Researcher: The surface this binder covers runs from a cluster of aspartates, across several loops, to a helical patch with a tryptophan. It belongs to a response regulator from Xanthocytophaga, possibly one domain of the protein.

The target sequence is: MSINIGKRFLIVDDDSDDRELFKEALTAVEPEVVLYSAANGQTAIEKLASQAIDQPDIIFLDLNMPVMNGWDCLNQLKSLQEYKNIPVIIHTTSSHTQDKKLAKERGAICLFTKPDDFKRLKAILEIVVEKMNKKAVDSICEAVYKYLQLI

The starting minibinder, of 81 residues, is: SRLQIEITEMNIGSLQRNIVAVKGQIVRAKAEADALPPGSPEREAKLDLYYRYLRKLARYRPYLVQARALLVRLRREFAAQ

Backbone model:
């Protein structure tokens, strides 16, 4: 009997195509994963606050969402004592130097462009899971950027 | 608040940059699909990507309108303090 000792992920993204691809790729990398989802920042905060989901080990946060955008959601997560230490990765359609800088200043551990194919997304998630298993979350961003530079 | 204004300005900037990027992705995906044999699995994958980007653009445009309207309201409220 397996008690779920795997990683808990929360994806916050209004795009169902992106959520579906993320789920497929993450499940392929870590079949024991617990994946929670929310279609916007407000719903994500509500689910955490109501304990409708267990606290995630990592959050993947999109920027361009209705109701509560990703910047607002990041700010709220980092201003609340209960959630401020949860690693947040921003993934977005396009990454610019300004957005990467803002994400770091606002407490996200990384910002990178959403891959548009399954193979690349799976490879990125393999890196993320590996670093989480090694308790090396602070190394995720550098490792992902190294991979992105090779491709 | 001033913080809400700042966050909304950041959101508008990111939205604008992402709209430009998605428009480029739409053009590229269509061109790549057109270069592939009709009916091939590779072409169908590129067409699927093209339609996914079209849907994303369709969502981002009203988000930008909404964000701009919010910014106007927030600035008016701040000025009235």
């Amino acid at each position: 009997m397996s008690i779920n000792i795997g990683k808990r992920f929360l994806i916050v993204d209004d795009d169902s195509d992106d959520r579906e691809l993320f789920k497929e790729a993450l499940t392929a990398v870590e079949p024991e994963v617990v994946l929670y989802s929310a279609a916007n920042g407000q719903t994500a905060i509500e689910k955490l606050a109501s304990q409708a989901i267990d606290q995630p080990d990592i959050i993947f946060l999109d920027l361009n969402m209705p109701v509560m955008n990703g910047w607002d959601c990041l700010n709220q997560l980092k201003s609340l004592q209960e959630y401020k230490n949860i690693p947040v990765i921003i993934h977005t359609t396009s990454s610019h130097t300004q957005d990467k800088k803002l994400a770091k200043e606002r407490g996200a551990i990384c910002l990178f462009t959403k891959p548009d194919d399954f193979k690349r997304l799976k490879a990125i998630l393999e890196i993320v899971v590996e670093k989480m298993n090694k308790k090396a979350v602070d190394s995720i961003c550098e490792a992902v950027y190294k991979y992105l530079q090779l491709i | 608040s001033r913080l809400q204004i700042e966050i909304t300005e950041m959101n508008i900037g990111s939205l604008q940059r992402n709209i430009v990027a998605v428009k480029g992705q739409i053009v590229r995906a269509k061109a790549e699909a057109d270069a592939l044999p009709p009916g091939s699995p590779e072409r169908e994958a590129k067409l699927d990507l093209y339609y996914r980007y079209l849907r994303k653009l369709a969502r981002y445009r009203p988000y930008l309108v909404q964000a701009r309207a919010l910014l106007v309201r927030l600035r008016r409220e701040f000025a009235a303090q």

How do they meet?

Modeller: The binder's first helix lies along target Trp71, Asp99 and Thr93, while its second faces target Asp14, Asp15, Asp17 and Asp18 with basic side chains. All the structures and outcomes we discuss are computed predictions, with no experimental check.

Researcher: The first mutant has Met10→Phe and Arg55→Met. Binder Met10, in the first helix, rests against target Trp71, Leu102 and Arg106, and binder Arg55, in the second, forms a salt bridge with target Asp17. What happens?

Modeller: Predicted binding is much weaker. The phenylalanine misses target Arg106, the new methionine finds no stable partner, and contacts with target Asp116 disappear. Losing a positive charge beside an acidic patch may contribute, but the two effects cannot be separated. The start remains the template, the best design so far, on which each mutant is built.

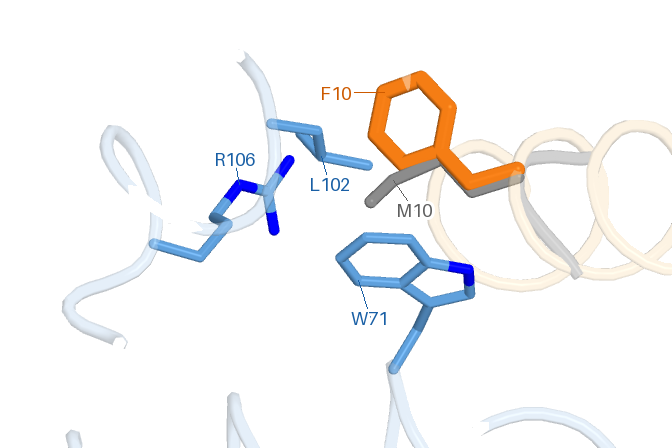
Met10→Phe near target Trp71, Leu102 and Arg106, with the old side chain gray, the new one orange and target residues blue. Each close-up shows one of several predicted models, with close polar atoms joined by dashes; the description keeps to bonds found in a majority of the models.

Researcher: What about Gln25→Arg, in the first helix? The glutamine only grazes target Thr93.

Modeller: Predicted binding is improved, and this becomes the template. The arginine lies against target Thr93 and hydrogen-bonds to the backbone of both Thr93 and Lys114. Its reach and hydrogen-bond donors probably outweigh the hydrogen bonds that binder Tyr53 and Tyr60 lose.

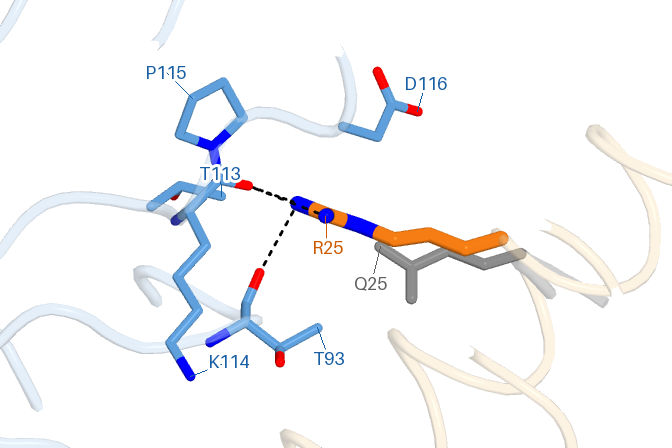
Gln25→Arg with target Thr93, Lys114 and Asp116.

Researcher: Next come Glu6→Gln and Asn11→Met, early in the same helix. The glutamate pairs with target Arg106, and the asparagine touches target Asn69.

Modeller: The predicted effect is negative. Methionine keeps the contact with target Asn69, but neutral glutamine cannot form the salt bridge. That loss is a plausible cause, though the methionine may share the responsibility.

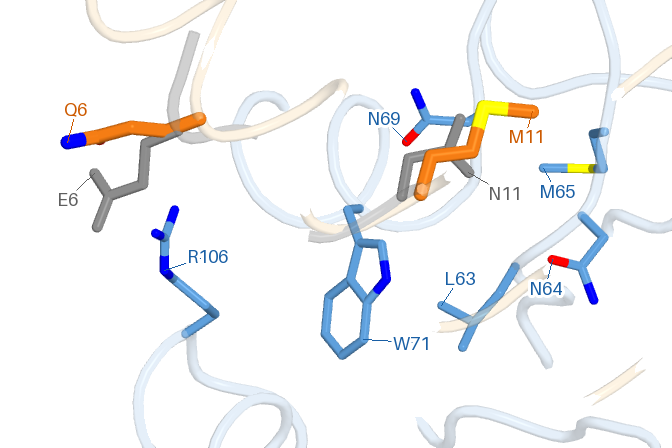
Glu6→Gln and Asn11→Met with target Asn69, Trp71 and Arg106.

Researcher: Binder Arg17 lies against target His96 and forms a salt bridge with Asp99. What does Arg17→Lys do?

Modeller: Predicted affinity decreases. Lysine preserves the bridge and adds a hydrogen bond to target Gln98, but leaves His96. Charge alone seems insufficient, perhaps because arginine's flat end also provides a packing surface.

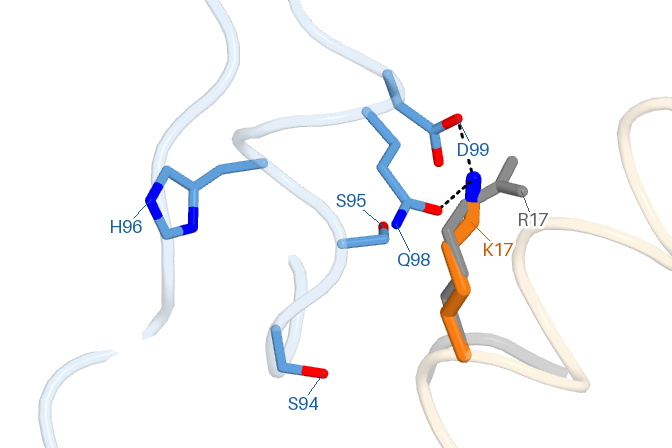
Arg17→Lys with target His96, Gln98 and Asp99.

Researcher: And Leu15→Trp? This first-helix leucine touches Asn64 in a target loop.

Modeller: Predicted binding is greatly reduced. Tryptophan reaches target Met65 as well as Asn64, but binder Glu6 loses its salt bridge, and binder Ile7 leaves target Trp71 and Asp72. The bulky ring probably disturbs how the start of the helix sits.

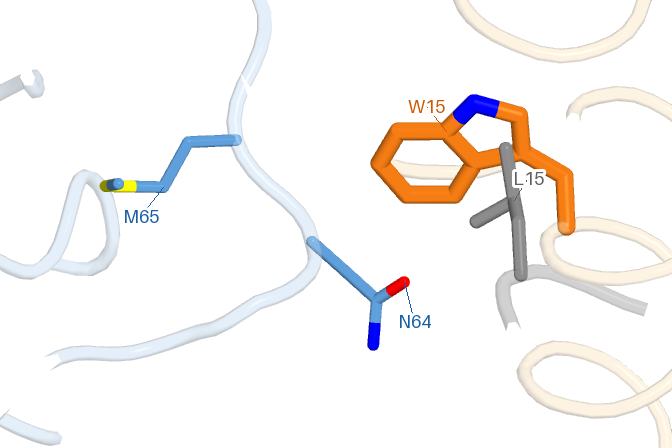
Leu15→Trp with target Asn64 and Met65.

Researcher: Consider Ile7→Val with Tyr60→Phe, one in each helix. The isoleucine contacts target Trp71, Asp72 and Asn75, and the tyrosine contacts target Asn64.

Modeller: The pair is predicted to weaken binding. Phenylalanine still meets target Asn64, although binder Asn18 no longer does, and the shorter valine falls short of target Asn75. Looser packing is a likely reason, with neither change isolated.

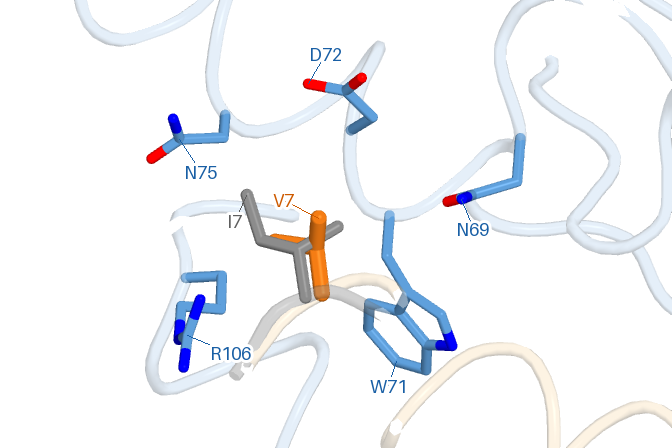
Ile7→Val with target Trp71, Asp72 and Asn75.

Researcher: Binder Val22 sits against target Thr93. How does Val22→His fare?

Modeller: Predicted affinity decreases sharply. Histidine still touches target Thr93, but binder Asn18 loses target Asn64 and its hydrogen bond to Thr92, and binder Ala21 leaves target Ser94. There seems to be too little room for a larger, polar ring against this loop.

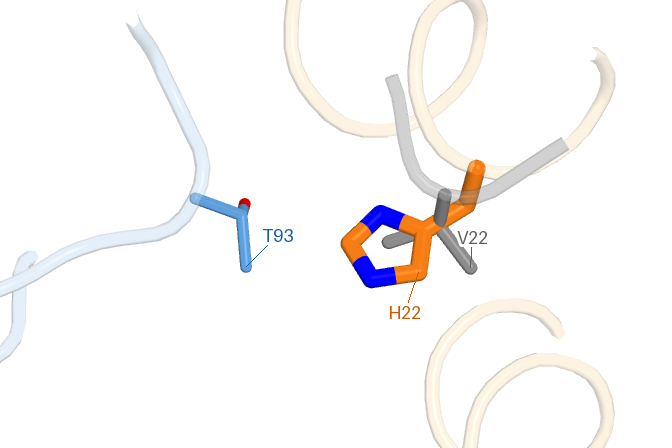
Val22→His with target Thr93.

Researcher: Now take Leu15→Glu and Tyr63→Asp. The leucine touches target Asn64. The tyrosine, in the second helix, hydrogen-bonds to target Asp14 and covers it along with Asn64, Met65 and Pro66.

Modeller: Predicted binding is far weaker. The binder adopts a different pose, in which neither new side chain holds a contact. The changes remove packing surface and put negative charge near an acidic region, and either could dislodge it.

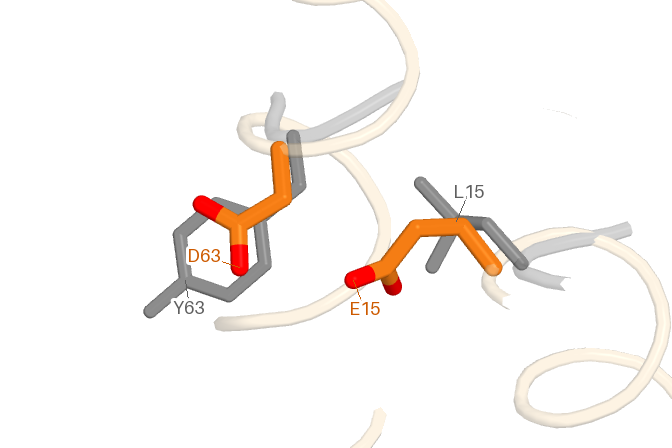
Leu15→Glu and Tyr63→Asp, with the template binder laid onto the mutant's pose and no target residues drawn.

Researcher: What of Ser14→Thr with Asn18→Ser, midway along the first helix? The serine hydrogen-bonds to target Trp71 and Asp99. The asparagine touches target Asn64 and hydrogen-bonds to Thr92 and the backbone of Thr93 and Ser94.

Modeller: Predicted affinity increases, so both join Arg25 in the template. Threonine keeps the serine's hydrogen bonds and adds packing against target Leu63 and Asp99. Binder Ser18 hydrogen-bonds to target Asn64, and binder Tyr60 regains its bond to target Thr93 as binder Arg25 leaves that residue. An extra methyl beside a smaller neighbour may fit more snugly, but the credit belongs to the pair.

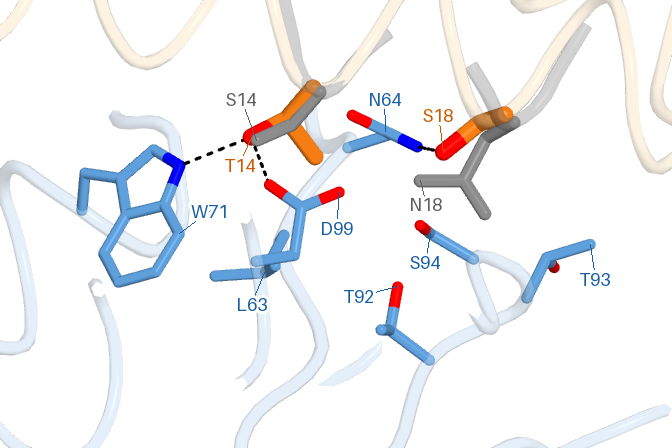
Ser14→Thr and Asn18→Ser with target Leu63, Asn64, Trp71 and Asp99.

Researcher: Another mutant combines Met10→Glu and Arg17→Tyr. The methionine contacts target Trp71, Leu102 and Arg106, while the arginine now touches target His96 and Gln98 and pairs with Asp99.

Modeller: The predicted effect is strongly negative. No reliable placement of the binder emerges, so there are no contacts to explain the result or single out either change.

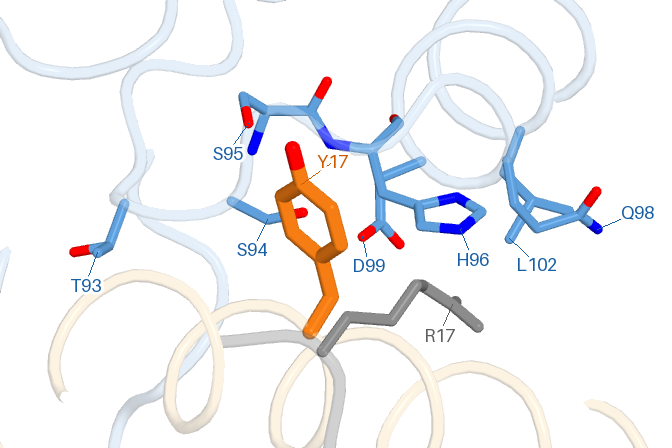
Arg17→Tyr, with the mutant laid onto the template's pose, near target His96, Gln98 and Asp99.

Researcher: And Met10→Asp alone, starting from those same methionine contacts?

Modeller: Predicted binding is essentially unchanged, and the template keeps methionine. Aspartate still touches target Trp71 and Leu102 and forms a salt bridge with Arg106, while binder Glu6 loses its own. One bridge appears simply to replace another.

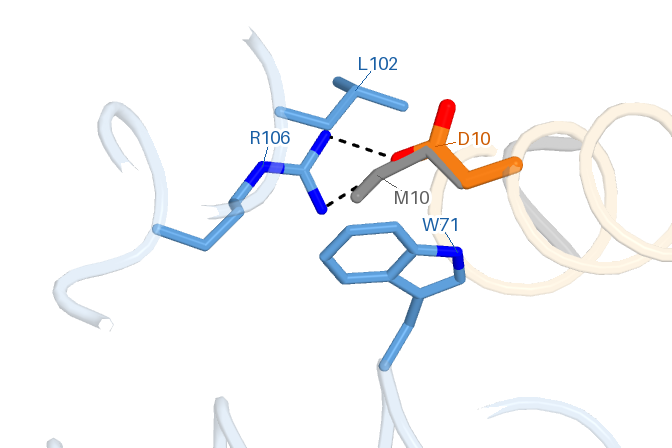
Met10→Asp with target Trp71, Leu102 and Arg106.

Researcher: In the second helix, what about Tyr53→Trp and Lys56→Ile? The tyrosine just brushes target Asp116. The lysine bridges target Asp15 and Asp18, close to the like charge of target Lys114.

Modeller: Predicted binding is greatly reduced. The binder sits differently, and neither replacement makes a lasting contact. The lysine's salt bridges probably matter more than the nearby repulsion, although the tryptophan's bulk could also be responsible.

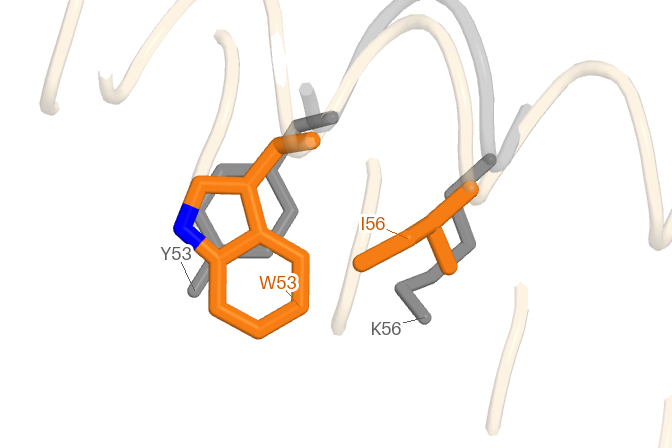
Tyr53→Trp and Lys56→Ile, with the template binder laid onto the mutant's pose and no target residues drawn.

Researcher: Binder Ser18 hydrogen-bonds to target Asn64, and binder Arg25 to the backbone of target Lys114. What follows from Ser18→Asn with Arg25→Lys?

Modeller: Predicted binding is weaker. Asparagine bonds to target Thr92 instead, and lysine rests on target Thr93 without the backbone bond. Contacts gained elsewhere apparently do not make up for the original hydrogen bonds.

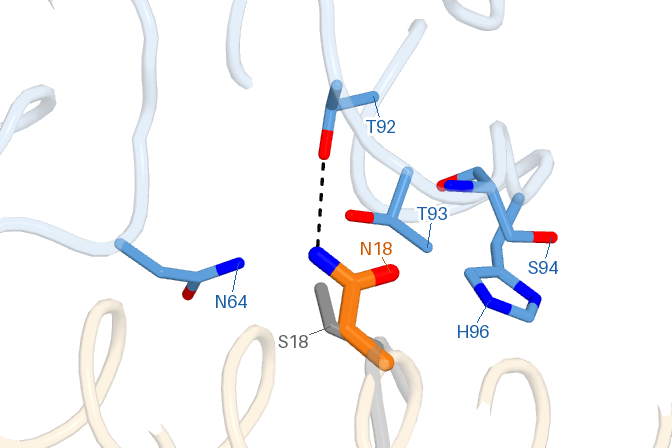
Ser18→Asn with target Asn64, Thr92 and Thr93.

Researcher: How about Thr14→Val? The threonine touches target Leu63 and Asp99 and hydrogen-bonds to Trp71 and Asp99.

Modeller: This is predicted to weaken binding. Valine nestles against target Leu63 and Trp71 but makes neither hydrogen bond. Since the two side chains are similar in shape, the missing hydroxyl is the likely cause, though binder Arg25 also switches its backbone partner from target Lys114 to Thr93.

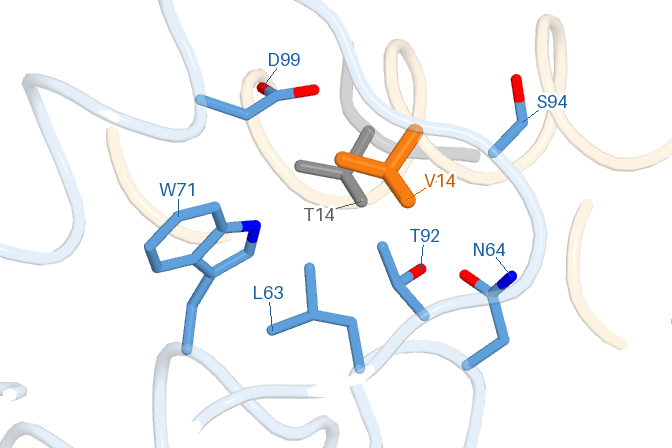
Thr14→Val with target Leu63, Trp71 and Asp99.

Researcher: And Tyr63→Phe? The tyrosine hydrogen-bonds to target Asp14 and lies across it, Asn64, Met65 and Pro66.

Modeller: Predicted binding is about the same, and the tyrosine stays. Phenylalanine retains all the packing without the hydrogen bond, suggesting that the ring does most of the work here.

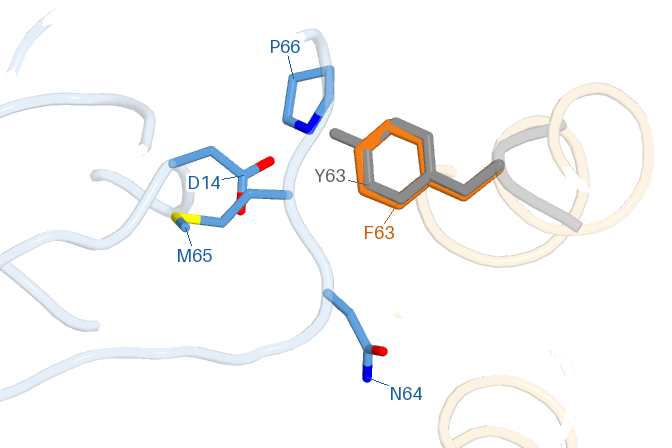
Tyr63→Phe with target Asp14, Asn64, Met65 and Pro66.

Researcher: Take Leu15→Phe with Arg59→Lys. The leucine meets target Asn64. The arginine, in the second helix, bridges target Asp14 and Asp15 and also leans on the latter.

Modeller: Predicted affinity decreases. Phenylalanine still meets target Asn64, and lysine keeps both bridges but loses the packing against target Asp15. That loss or the larger ring may be responsible, but the contacts differ too little to say.

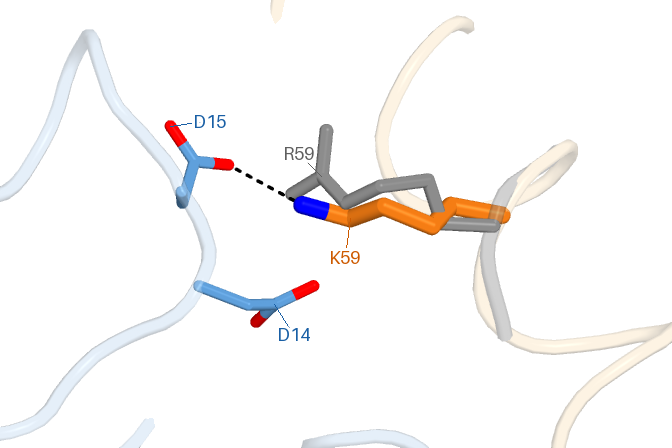
Arg59→Lys with target Asp14 and Asp15.

Researcher: What about Met10→Phe with Thr14→Ser? The methionine touches target Trp71, Leu102 and Arg106, and the threonine engages target Leu63, Trp71 and Asp99.

Modeller: Predicted binding is reduced. Phenylalanine again misses target Arg106, and serine retains only the hydrogen bond to target Trp71. Thinner contact at either position could account for it.

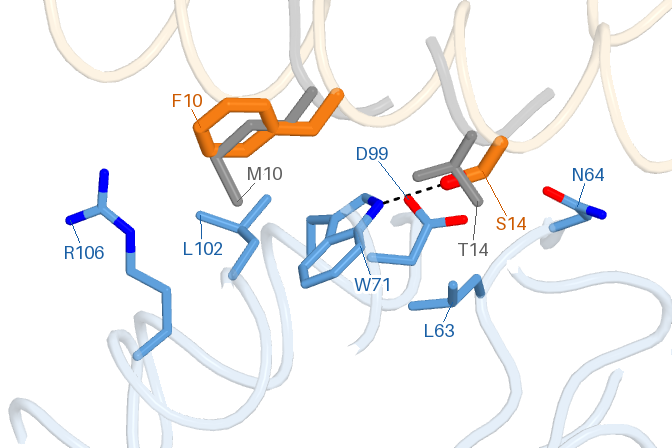
Met10→Phe and Thr14→Ser with target Leu63, Trp71, Asp99 and Arg106.

Researcher: Suppose Thr14→Ser comes with Arg17→His instead. The threonine has those same partners, and the arginine touches target His96 and Gln98 and bridges Asp99.

Modeller: The predicted effect is roughly neutral, so the template stands. Serine touches and hydrogen-bonds to target Trp71, while histidine lies against target His96, Gln98 and Asp99 and hydrogen-bonds to the last. A flat, polar side chain may therefore stand in for arginine without a salt bridge, at least in this pairing.

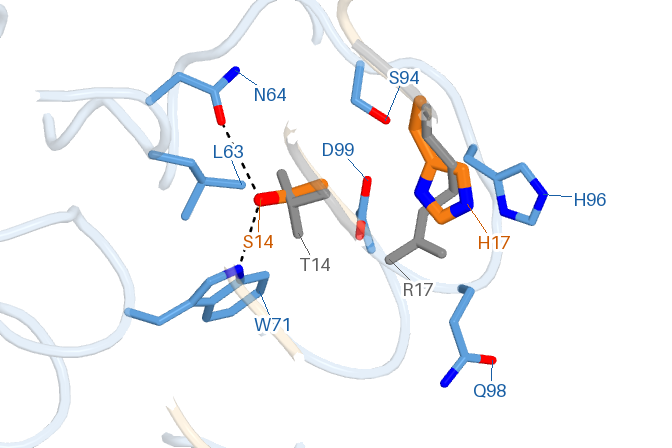
Thr14→Ser and Arg17→His with target Trp71, His96, Gln98 and Asp99.

Researcher: Which design is best overall?

Modeller: The one carrying Ser14→Thr, Asn18→Ser and Gln25→Arg. Its predicted binding is much stronger than the start's, and its interface is modelled with confidence.

Its sequence is: SRLQIEITEMNIGTLQRSIVAVKGRIVRAKAEADALPPGSPEREAKLDLYYRYLRKLARYRPYLVQARALLVRLRREFAAQ

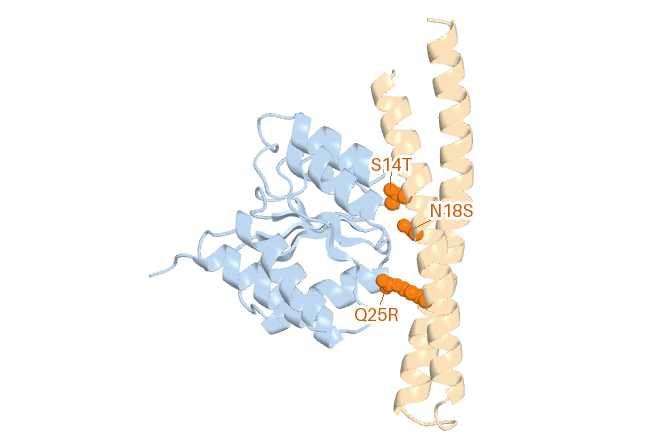
The final complex, with the target pale blue, the binder pale orange and the side chains that differ from the start as orange spheres.

Researcher: So what does this target want from a binder?

Modeller: On the binder's first helix, the predictions favor a hydroxyl at position 14 for target Trp71 and Asp99, particularly threonine paired with serine at 18, and arginine at 25 to reach the target backbone. Binder position 17 seems to suit a flat, polar group that meets both target His96 and Asp99. Binder Ile7, Leu15 and Val22 supply packing of moderate size, while position 10 accepts methionine or aspartate.

On the second helix, they favor keeping binder Arg55, Lys56 and Arg59 opposite the target's aspartates, though that evidence comes only from paired changes, and an aromatic ring at 63, with its hydroxyl optional. They argue against bulky rings at binder positions 15 and 22, acids at 15 and 63 together, and removing positive charge from the face that covers the acidic patch.